The site on this CHY-type domain-containing protein poses a mixed chemical problem. It consists mostly of loops, in which nonpolar side chains and exposed backbone groups lie close to both acidic and basic residues. A binder has to cover the nonpolar surface without leaving the polar groups short of partners.

Target sequence, which may represent a single domain of the protein: MTTVLGRPVDEQTRCVHYHSPLDVVAIRFRCCNEYYPCHLCHEEQAGHPAGPWPVSEQDAAAVLCGVCRSELAIREYLTADDCPRCGAGFNPGCRLHSRFYFEPASQPPEGRPTALPRLPADD

Starting sequence of the 81-residue helical minibinder: QNHHRISEVLMEEIFEFIREARRSGRYSEEVMDRLFRLVIRLMRRARRYGISNREFFELLTERIEREFPELYRIWERRYIK

Modelled complex:
């Protein structure tokens, strides 16, 4: 079984820092090849600085789904709202701080919506 | 599809909740838990319109940061891993 270091609070890898219902992912850190639930867990225990996985290494299996215990490639994880193996929802907030874990690809130009939406009253 | 506009419509219930919580004086742990569960429900609805959880959450977070900076500090600490 894959070992998760740091301060997990349950078997689905939620930790003392991040334990929302969607916090079910642990990250294998490139510097040490150990899984931690988050960058704060690594910072507290590892004794060395972390750096993000380079964009050239996105095929590395570095994301653990705590629900099904499958290990995912970084590329698989970065393109998914839900675990592609078991369907568990992932915390989308990890995307906003993904630079702590994964080097960003080149930024594409940002598109702006131009058409009025249909209202979501179950159309 | 205009994902930004659809997300704004869906987020209206979220911002009604935030405004009521601000009037009540604090963002307690219970309030934040209720808020996040509401967000999960509305992300599920947004998926029906092709809006990813990441897209919805990013738009929501940007608006929280802009309009409710005191909430944003708590939000970031609790939900932006």
């Amino acid at each position: 079984m894959t070992t998760v270091l740091g301060r997990p609070v349950d078997e689905q890898t939620r930790c003392v820092h991040y334990h929302s219902p969607l916090d079910v992912v642990a990250i294998r850190f490139r510097c040490c090849n150990e899984y931690y639930p988050c960058h704060l867990c690594h910072e507290e225990q590892a004794g060395h600085p972390a750096g993000p996985w380079p964009v050239s290494e996105q095929d590395a299996a570095a994301v653990l789904c705590g629900v099904c215990r499958s290990e995912l490639a970084i590329r698989e994880y970065l393109t998914a709202d839900d675990c592609p193996r078991c369907g568990a929802g992932f915390n989308p907030g990890c995307r906003l701080h993904s630079r702590f874990y994964f080097e960003p690809a080149s930024q594409p130009p940002e598109g702006r919506p131009t058409a009025l939406p249909r209202l979501p009253a179950d159309d | 599809q205009n994902h930004h506009r659809i997300s704004e419509v869906l987020m209206e219930e979220i911002f009604e909740f935030i405004r009521e919580a601000r009037r009540s004086g604090r963002y307690s742990e219970e309030v934040m838990d209720r808020l996040f569960r509401l967000v999960i429900r509305l992300m599920r609805r947004a998926r029906r319109y092709g809006i990813s959880n990441r897209e919805f959450f990013e738009l929501l977070t940007e608006r929280i940061e802009r309009e409710f900076p005191e909430l944003y500090r708590i939000w970031e600490r609790r939900y932006i891993k």

All structures and outcomes here are computed predictions, assessed at the interface, and none is measured. Each variant is compared with the parent sequence, the best design up to that point. Substituted residues belong to the binder, and the partners they contact belong to the target.

The first variant combines p.Arg48Phe and p.Phe57Tyr. Arg48, in helix 2, has no stable contact, while Phe57, in helix 3, rests against target Pro92, Gly93 and Leu96. With this pair, the binder is expected to bind less tightly. Phe48 stays out of contact, Tyr57 loses Leu96, and binder Arg54 loses its hydrogen bond to the target Ala80 backbone. The added hydroxyl may suit this largely nonpolar patch poorly, although the two substitutions cannot be separated.

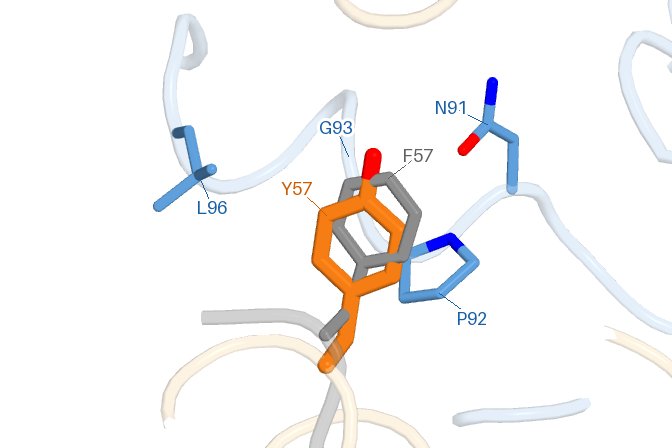
The p.Phe57Tyr substitution beside target Pro92, Gly93 and Leu96, with the old side chain gray, the new one orange and target residues blue. In every panel, a dashed line is a polar contact in that particular model; some don't hold up in repeat predictions, and the text doesn't count them.

The next variant carries p.Ser52Gly and p.Ile80Pro, both in loops. Ser52 only grazes target Asp81, whereas Ile80 lies against Leu96 and His97 and hydrogen-bonds through its backbone to Tyr18 and His97. Our model estimates that the pair greatly diminishes binding. No reliable bound arrangement emerges. Proline lacks an amide hydrogen and restricts the backbone, which could disrupt those bonds, but the glycine may also contribute.

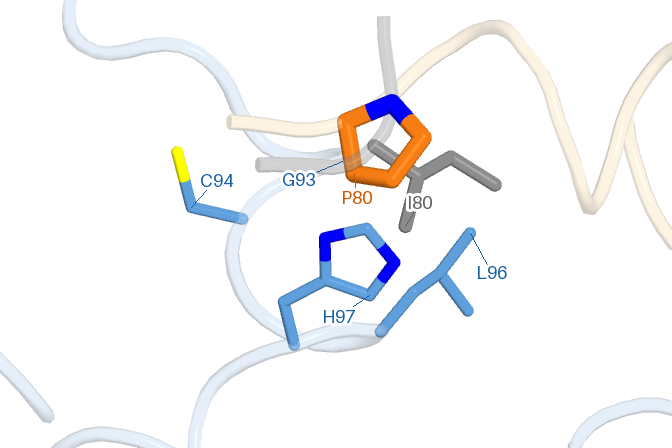
The p.Ile80Pro substitution near target Gly93, Cys94, Leu96 and His97.

A single substitution, p.Ile80Trp, enlarges the same side chain beside target Leu96 and His97. Its predicted effect on binding is strongly detrimental. Trp80 adds contact with Gly93 but loses the backbone bond to Tyr18, and binder Arg47 loses its salt bridge to target Asp81. The bulky indole probably shifts the binder on the site.

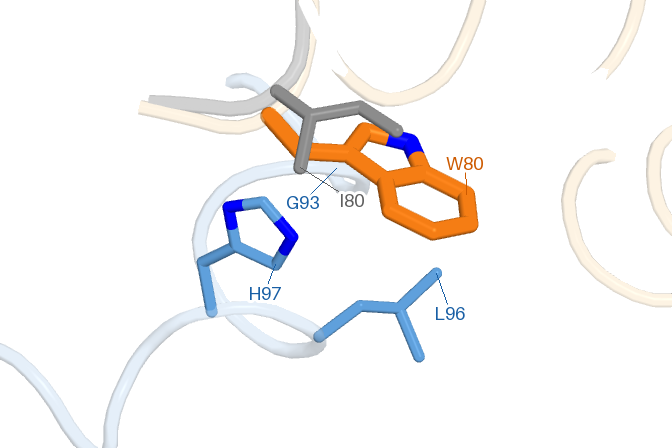
The p.Ile80Trp substitution with target Gly93, Leu96 and His97.

In helix 2, p.Tyr49Phe removes a hydroxyl from a residue with no persistent target contact. The binder is expected to bind about as tightly as before. Phe49 also stays off the interface, which probably explains the tolerance, although the backbone bond from binder Lys81 to target His39 lapses. The substitution is not retained.

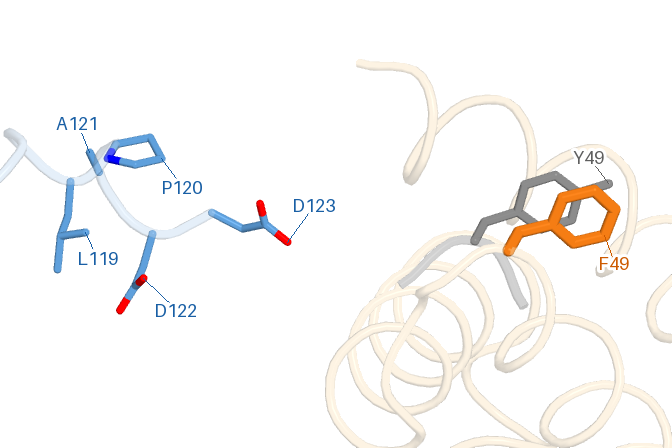
The p.Tyr49Phe substitution with target residues Leu119 to Asp123.

Another variant pairs p.Arg5Val with p.Arg54Lys. Arg5, in helix 1, makes no lasting contact. Arg54, in helix 3, touches target Thr79, hydrogen-bonds to Ala80 and Asp81 and forms a salt bridge with Asp81, but also lies against the like-charged Arg95. Our model estimates that the pair boosts binding. Val5 remains away from the target. Lys54 keeps the polar bonds and rests on Pro92 and Arg95, while binder Glu58 gains a salt bridge to Arg95. The smaller cationic group may ease repulsion, though a contribution from Val5 cannot be excluded. Both substitutions enter the parent sequence.

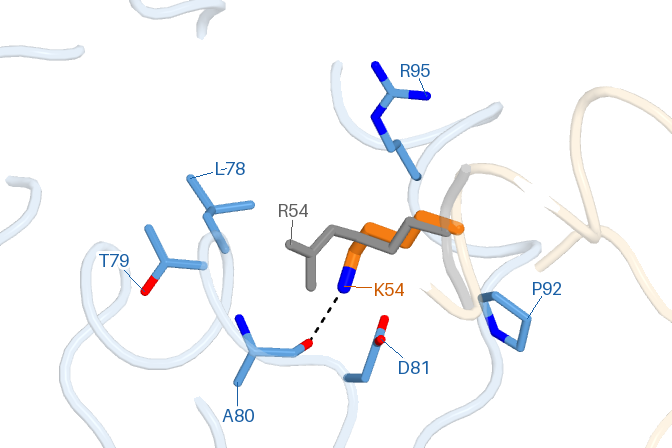
The p.Arg54Lys substitution among target Ala80, Asp81, Pro92 and Arg95.

The substitutions p.Glu58Thr and p.Ile80Leu alter two neighbors of target Leu96. Glu58 also pairs with Arg95, and Ile80 engages Tyr18 and His97. The predicted effect on binding is roughly neutral. Thr58 keeps only Leu96, Leu80 keeps only His97, and binder Lys54 loses its salt bridge to target Asp81. The contacts do not explain why these losses cost so little, but they suggest that neither salt bridge is essential. The parent sequence stands.

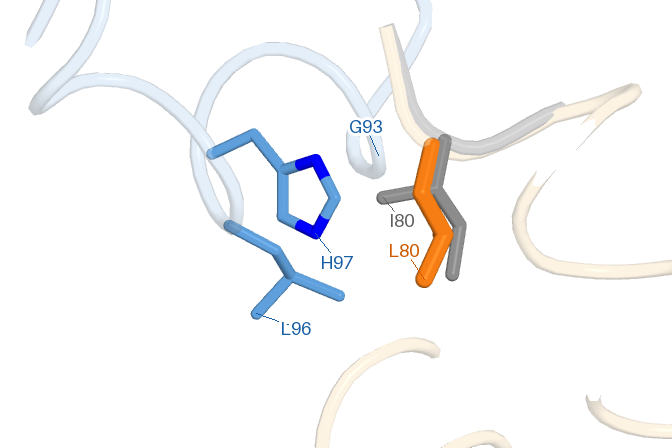
The p.Ile80Leu substitution beside target Gly93, Leu96 and His97.

In helix 3, p.Thr61Glu replaces a small residue that sits against target Leu96. With this substitution, the binder is expected to bind far less tightly. Glu61 only brushes Gly93 and Leu96, and the salt bridge from binder Lys54 to target Asp81 disappears. Since that bridge appeared dispensable before, the likelier cost is a carboxylate partly shielded from water without a compensating partner.

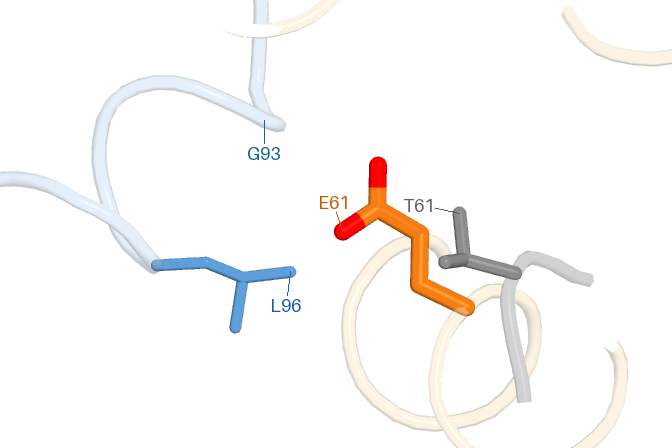
The p.Thr61Glu substitution near target Gly93 and Leu96.

At the C-terminus, p.Ile80Leu is combined with p.Lys81Leu. Ile80 adjoins target Leu96 and His97. Lys81 lies along Tyr18, Cys38 and Cys94, hydrogen-bonds to the backbones of Val25 and Pro37, and uses its own backbone to reach His39 and Tyr101. Our model estimates that the pair sharply diminishes binding. The binder can no longer be placed with confidence. Leu80 was tolerated alongside Thr58, so suspicion falls on the loss of the lysine amine, a donor to backbone carbonyls.

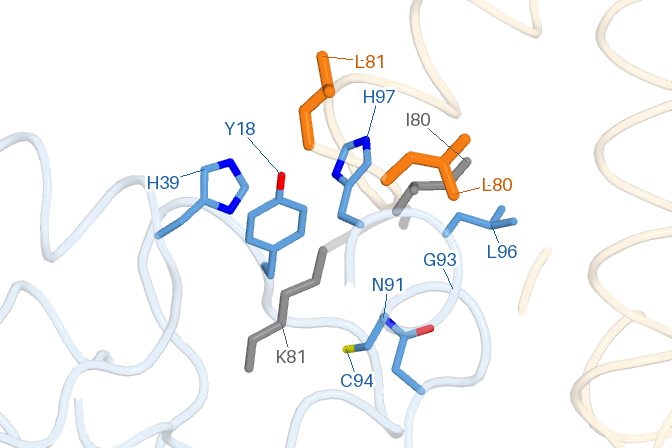
The p.Ile80Leu and p.Lys81Leu substitutions laid onto the parent's pose, near target Tyr18, His39, Cys94 and His97.

A further variant contains p.Arg47Asn and p.Phe57Glu. Arg47, in helix 2, forms salt bridges with target Asp81 and Asp82, and Phe57 covers Pro92 and Gly93. The computed effect on binding is severely detrimental, and no dependable complex is obtained. Either change could be responsible, since one removes the counter-charge to an acidic pair and the other puts a charge on nonpolar surface.

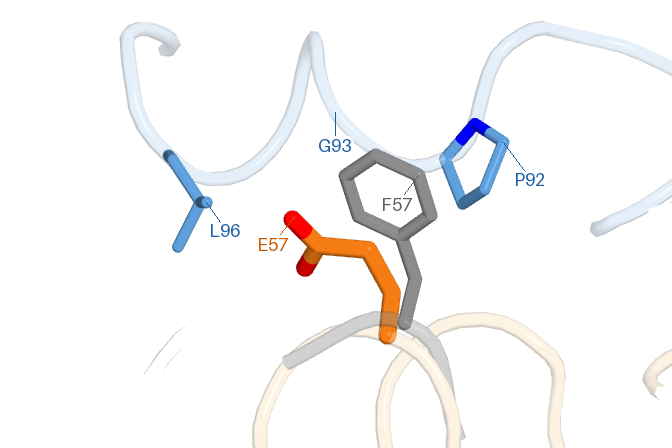
The p.Phe57Glu substitution laid onto the parent's pose, beside target Pro92, Gly93 and Leu96.

On its own, p.Phe57Trp enlarges the ring that covers target Pro92 and Gly93. The binder is expected to bind much less tightly. Its position on the target becomes uncertain. Aromatic character alone seems insufficient, probably because the indole does not fit the space that a phenyl ring occupies.

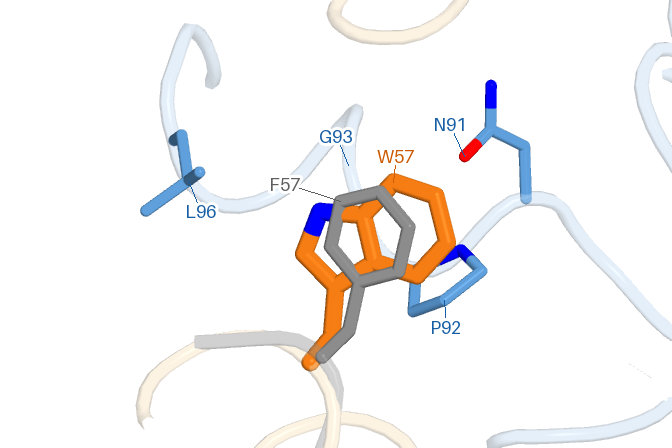
The p.Phe57Trp substitution laid onto the parent's pose, with target Asn91, Pro92, Gly93 and Leu96.

The pair p.Phe57Asn and p.Lys81Val changes both the ring over target Pro92 and the lysine bonded to the Val25 and Pro37 backbones. Our model estimates that binding is greatly diminished, and it finds no convincing placement. Asparagine offers little nonpolar surface and valine has no side-chain donor, so both are plausible causes.

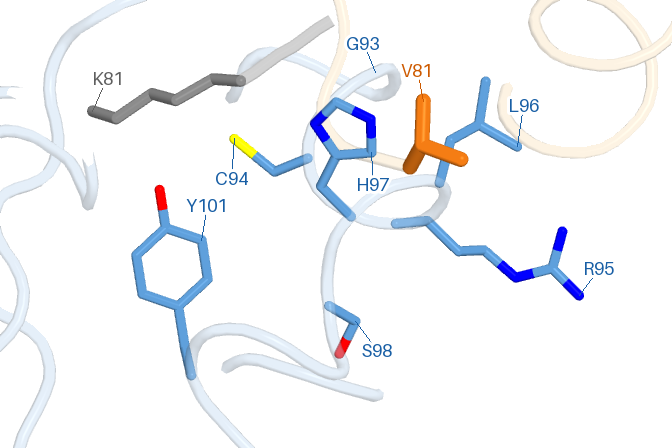
The p.Lys81Val substitution laid onto the parent's pose, near target Gly93 to Ser98 and Tyr101.

Early in helix 3, p.Asn53Arg replaces a residue that nestles against target Asp81 and Pro92 and bonds to Asp81 through its backbone. The predicted effect on binding is strongly detrimental. Arg53 keeps that bond and the Pro92 contact and gains a salt bridge to Asp82, but gives up the close fit against Asp81. The contacts hardly account for so large a penalty, though a long cation near binder Arg47 and Lys54 may crowd the region.

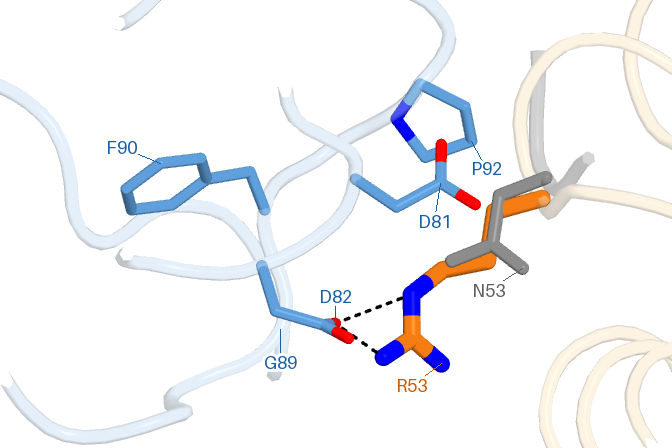
The p.Asn53Arg substitution with target Asp81, Asp82 and Pro92.

The substitution p.Lys81Phe puts a ring in place of the lysine that touches target Tyr18, Cys38 and Cys94 and bonds to the surrounding backbone. The binder is expected to bind less tightly. Phe81 keeps those nonpolar contacts and also lies against Val25, Ile27, Pro37 and Tyr101, but makes no hydrogen bonds. Filling this pocket apparently does not make up for leaving its polar groups unpaired.

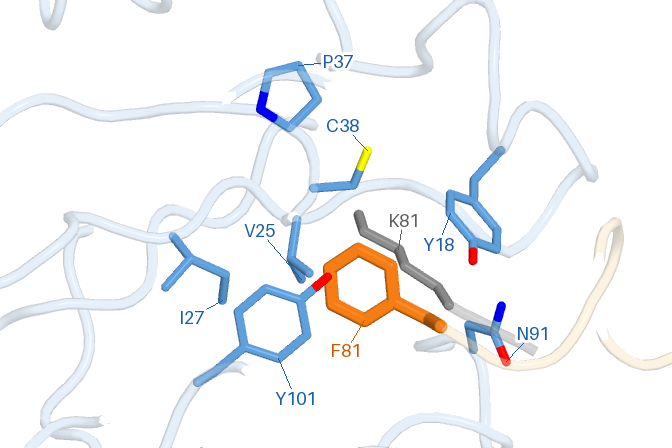
The p.Lys81Phe substitution among target Tyr18, Val25, Ile27, Pro37, Cys38 and Tyr101.

Two peripheral residues change in p.Ser52Asn and p.Arg77Phe. Ser52 skims target Asp81, and Arg77, in helix 4, makes marginal contact with His17 and Tyr18. Our model estimates that the pair sharply diminishes binding. Asn52 still skims Asp81, and Phe77 retains only a faint contact with Tyr18. These small differences do not explain the result, and an effect on the binder's own structure is possible.

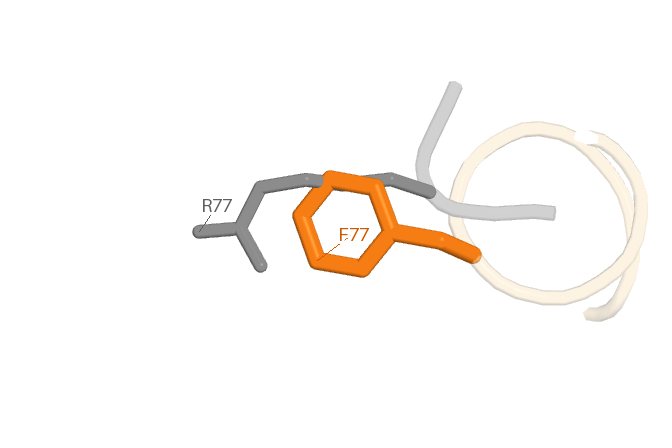
The p.Arg77Phe substitution, with no target residue close enough to be drawn.

Also in helix 4, p.Tyr79Trp replaces a residue whose ring rests on target Ser20 and whose backbone bonds to Asn91. The computed effect on binding is strongly detrimental. Trp79 keeps the backbone bond but loses Ser20, which suggests that the larger ring cannot seat itself as tyrosine does.

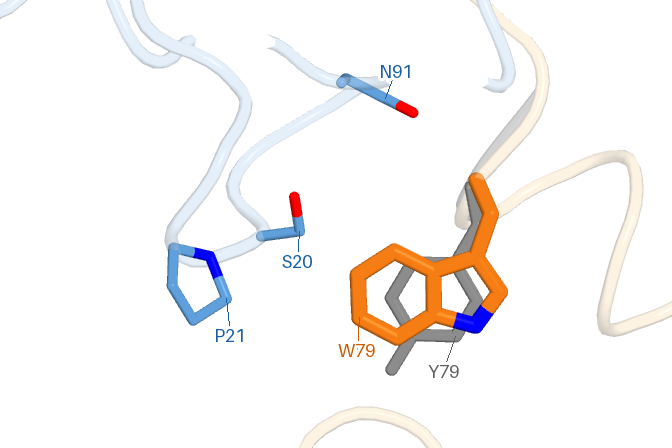
The p.Tyr79Trp substitution near target Ser20, Pro21 and Asn91.

The variant with p.Phe36Leu and p.Phe57Met exchanges two aromatic residues for aliphatic ones. Phe36, in helix 2, spans target Ser20, Pro21 and Leu22, while Phe57 covers Pro92 and Gly93. The binder is expected to bind far less tightly. Leu36 reaches only Ser20 and Met57 only Pro92, although binder Ile80 now touches Gly93. Flat rings probably cover these proline-containing loops better, but the share of each substitution is unknown.

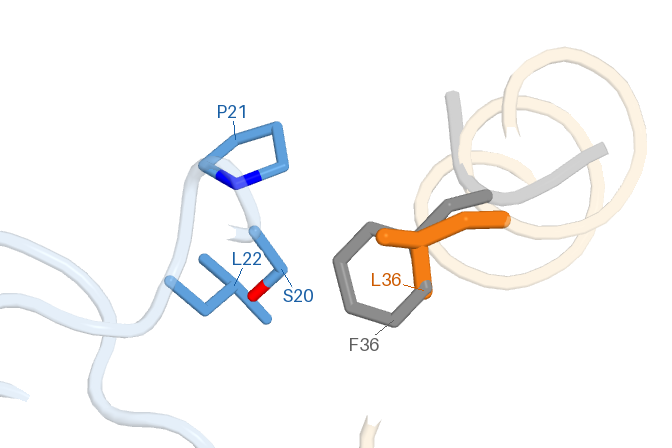
The p.Phe36Leu substitution beside target Ser20, Pro21 and Leu22.

Next, p.Glu70Ser accompanies p.Ile80Pro. Glu70, in helix 4, has no regular contact, whereas the Ile80 backbone bonds to target Tyr18 and His97. Our model estimates that the pair greatly diminishes binding, leaving the bound arrangement unresolved. Both variants containing Pro80 behave this way despite different accompanying substitutions, which implicates the proline without isolating it.

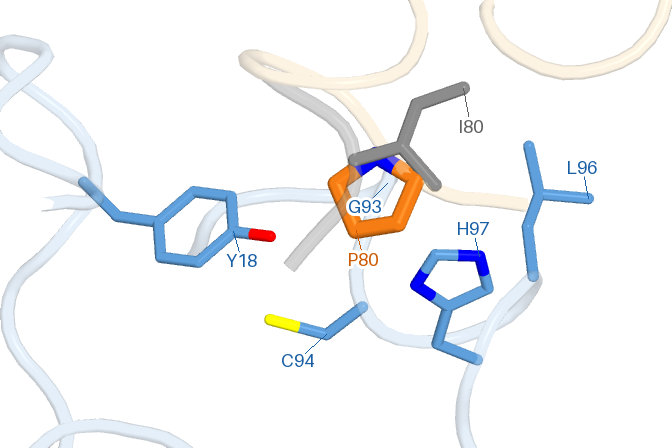
The p.Ile80Pro substitution laid onto the parent's pose, with target Tyr18, Gly93, Leu96 and His97.

In helix 2, p.Met43Phe replaces a flexible side chain that touches target Pro92. The predicted effect on binding is detrimental. Phe43 keeps Pro92 and adds Leu22, so lost contact is not the explanation. The rigid ring may fit between the two target loops less comfortably than methionine.

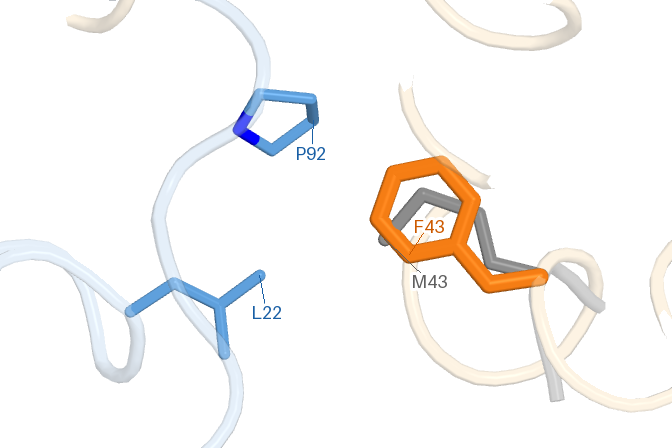
The p.Met43Phe substitution with target Leu22 and Pro92.

The substitution p.Ile80Glu introduces an acid where isoleucine lies against target Leu96 and His97 and bonds through its backbone to Tyr18 and His97. With it, the binder is expected to bind more tightly. Glu80 keeps both backbone bonds and rests against Gly93 and Leu96, while binder Glu58 and Thr61 lose contact with Leu96. No new salt bridge appears, so the contacts do not fully explain the gain. An unbranched side chain may let the backbone settle while its carboxylate stays solvated. The substitution joins the parent sequence.

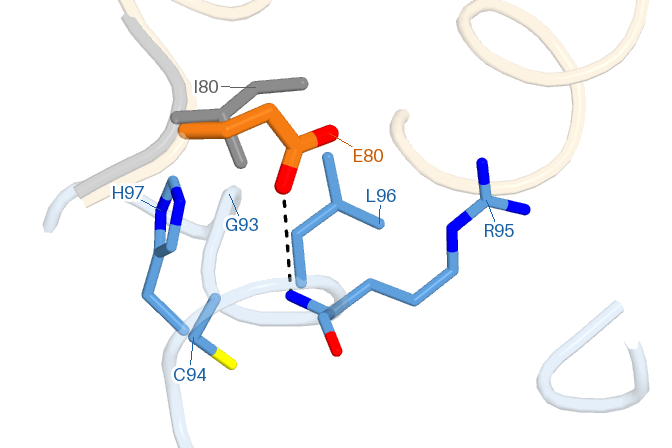
The p.Ile80Glu substitution alongside target Gly93, Cys94, Arg95, Leu96 and His97.

The best design overall carries p.Arg5Val, p.Arg54Lys and p.Ile80Glu. It is predicted to bind better than the starting design, and its interface is modelled with confidence.

Final sequence: QNHHVISEVLMEEIFEFIREARRSGRYSEEVMDRLFRLVIRLMRRARRYGISNKEFFELLTERIEREFPELYRIWERRYEK

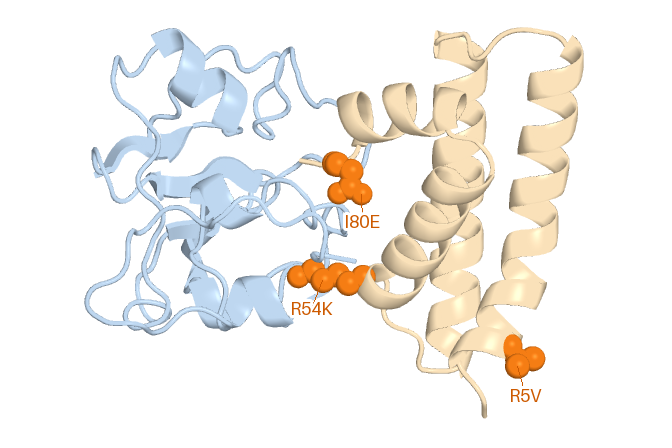
The final complex, with the target pale blue, the binder pale orange and side chains that differ from the start shown as orange spheres.

For this target, the predictions favor a binder whose C-terminal residues satisfy the polar groups of the loops. Binder position 81 suits lysine, which offers a nonpolar stem to target Tyr18 and Cys38 and an amine to the Val25 and Pro37 backbones. Position 80 does best with glutamate, its backbone bonded to target Tyr18 and His97, and position 79 prefers tyrosine to tryptophan against target Ser20.

Nonpolar coverage in the favored design comes from binder Phe36 and Ile40 over target Pro21 and Leu22, and from binder Met43 and Phe57 over target Pro92. Every variant that replaces Phe57 is predicted to bind less well, although only tryptophan is tested alone. At target Asp81 and Asp82, the favored arrangement is binder Arg47 as the counter-charge, a compact Asn53, and Lys54, which in the final complex hydrogen-bonds to target Leu78 and Asp81 without a salt bridge.

The predictions argue against tryptophan at binder positions 57, 79 and 80, phenylalanine at 43, arginine at 53, glutamate at 61, nonpolar residues at 81 and, probably, proline at 80. Added bulk or an extra salt bridge does not by itself improve predicted binding, which appears to depend more on side chains that fit closely and preserve the backbone hydrogen bonds.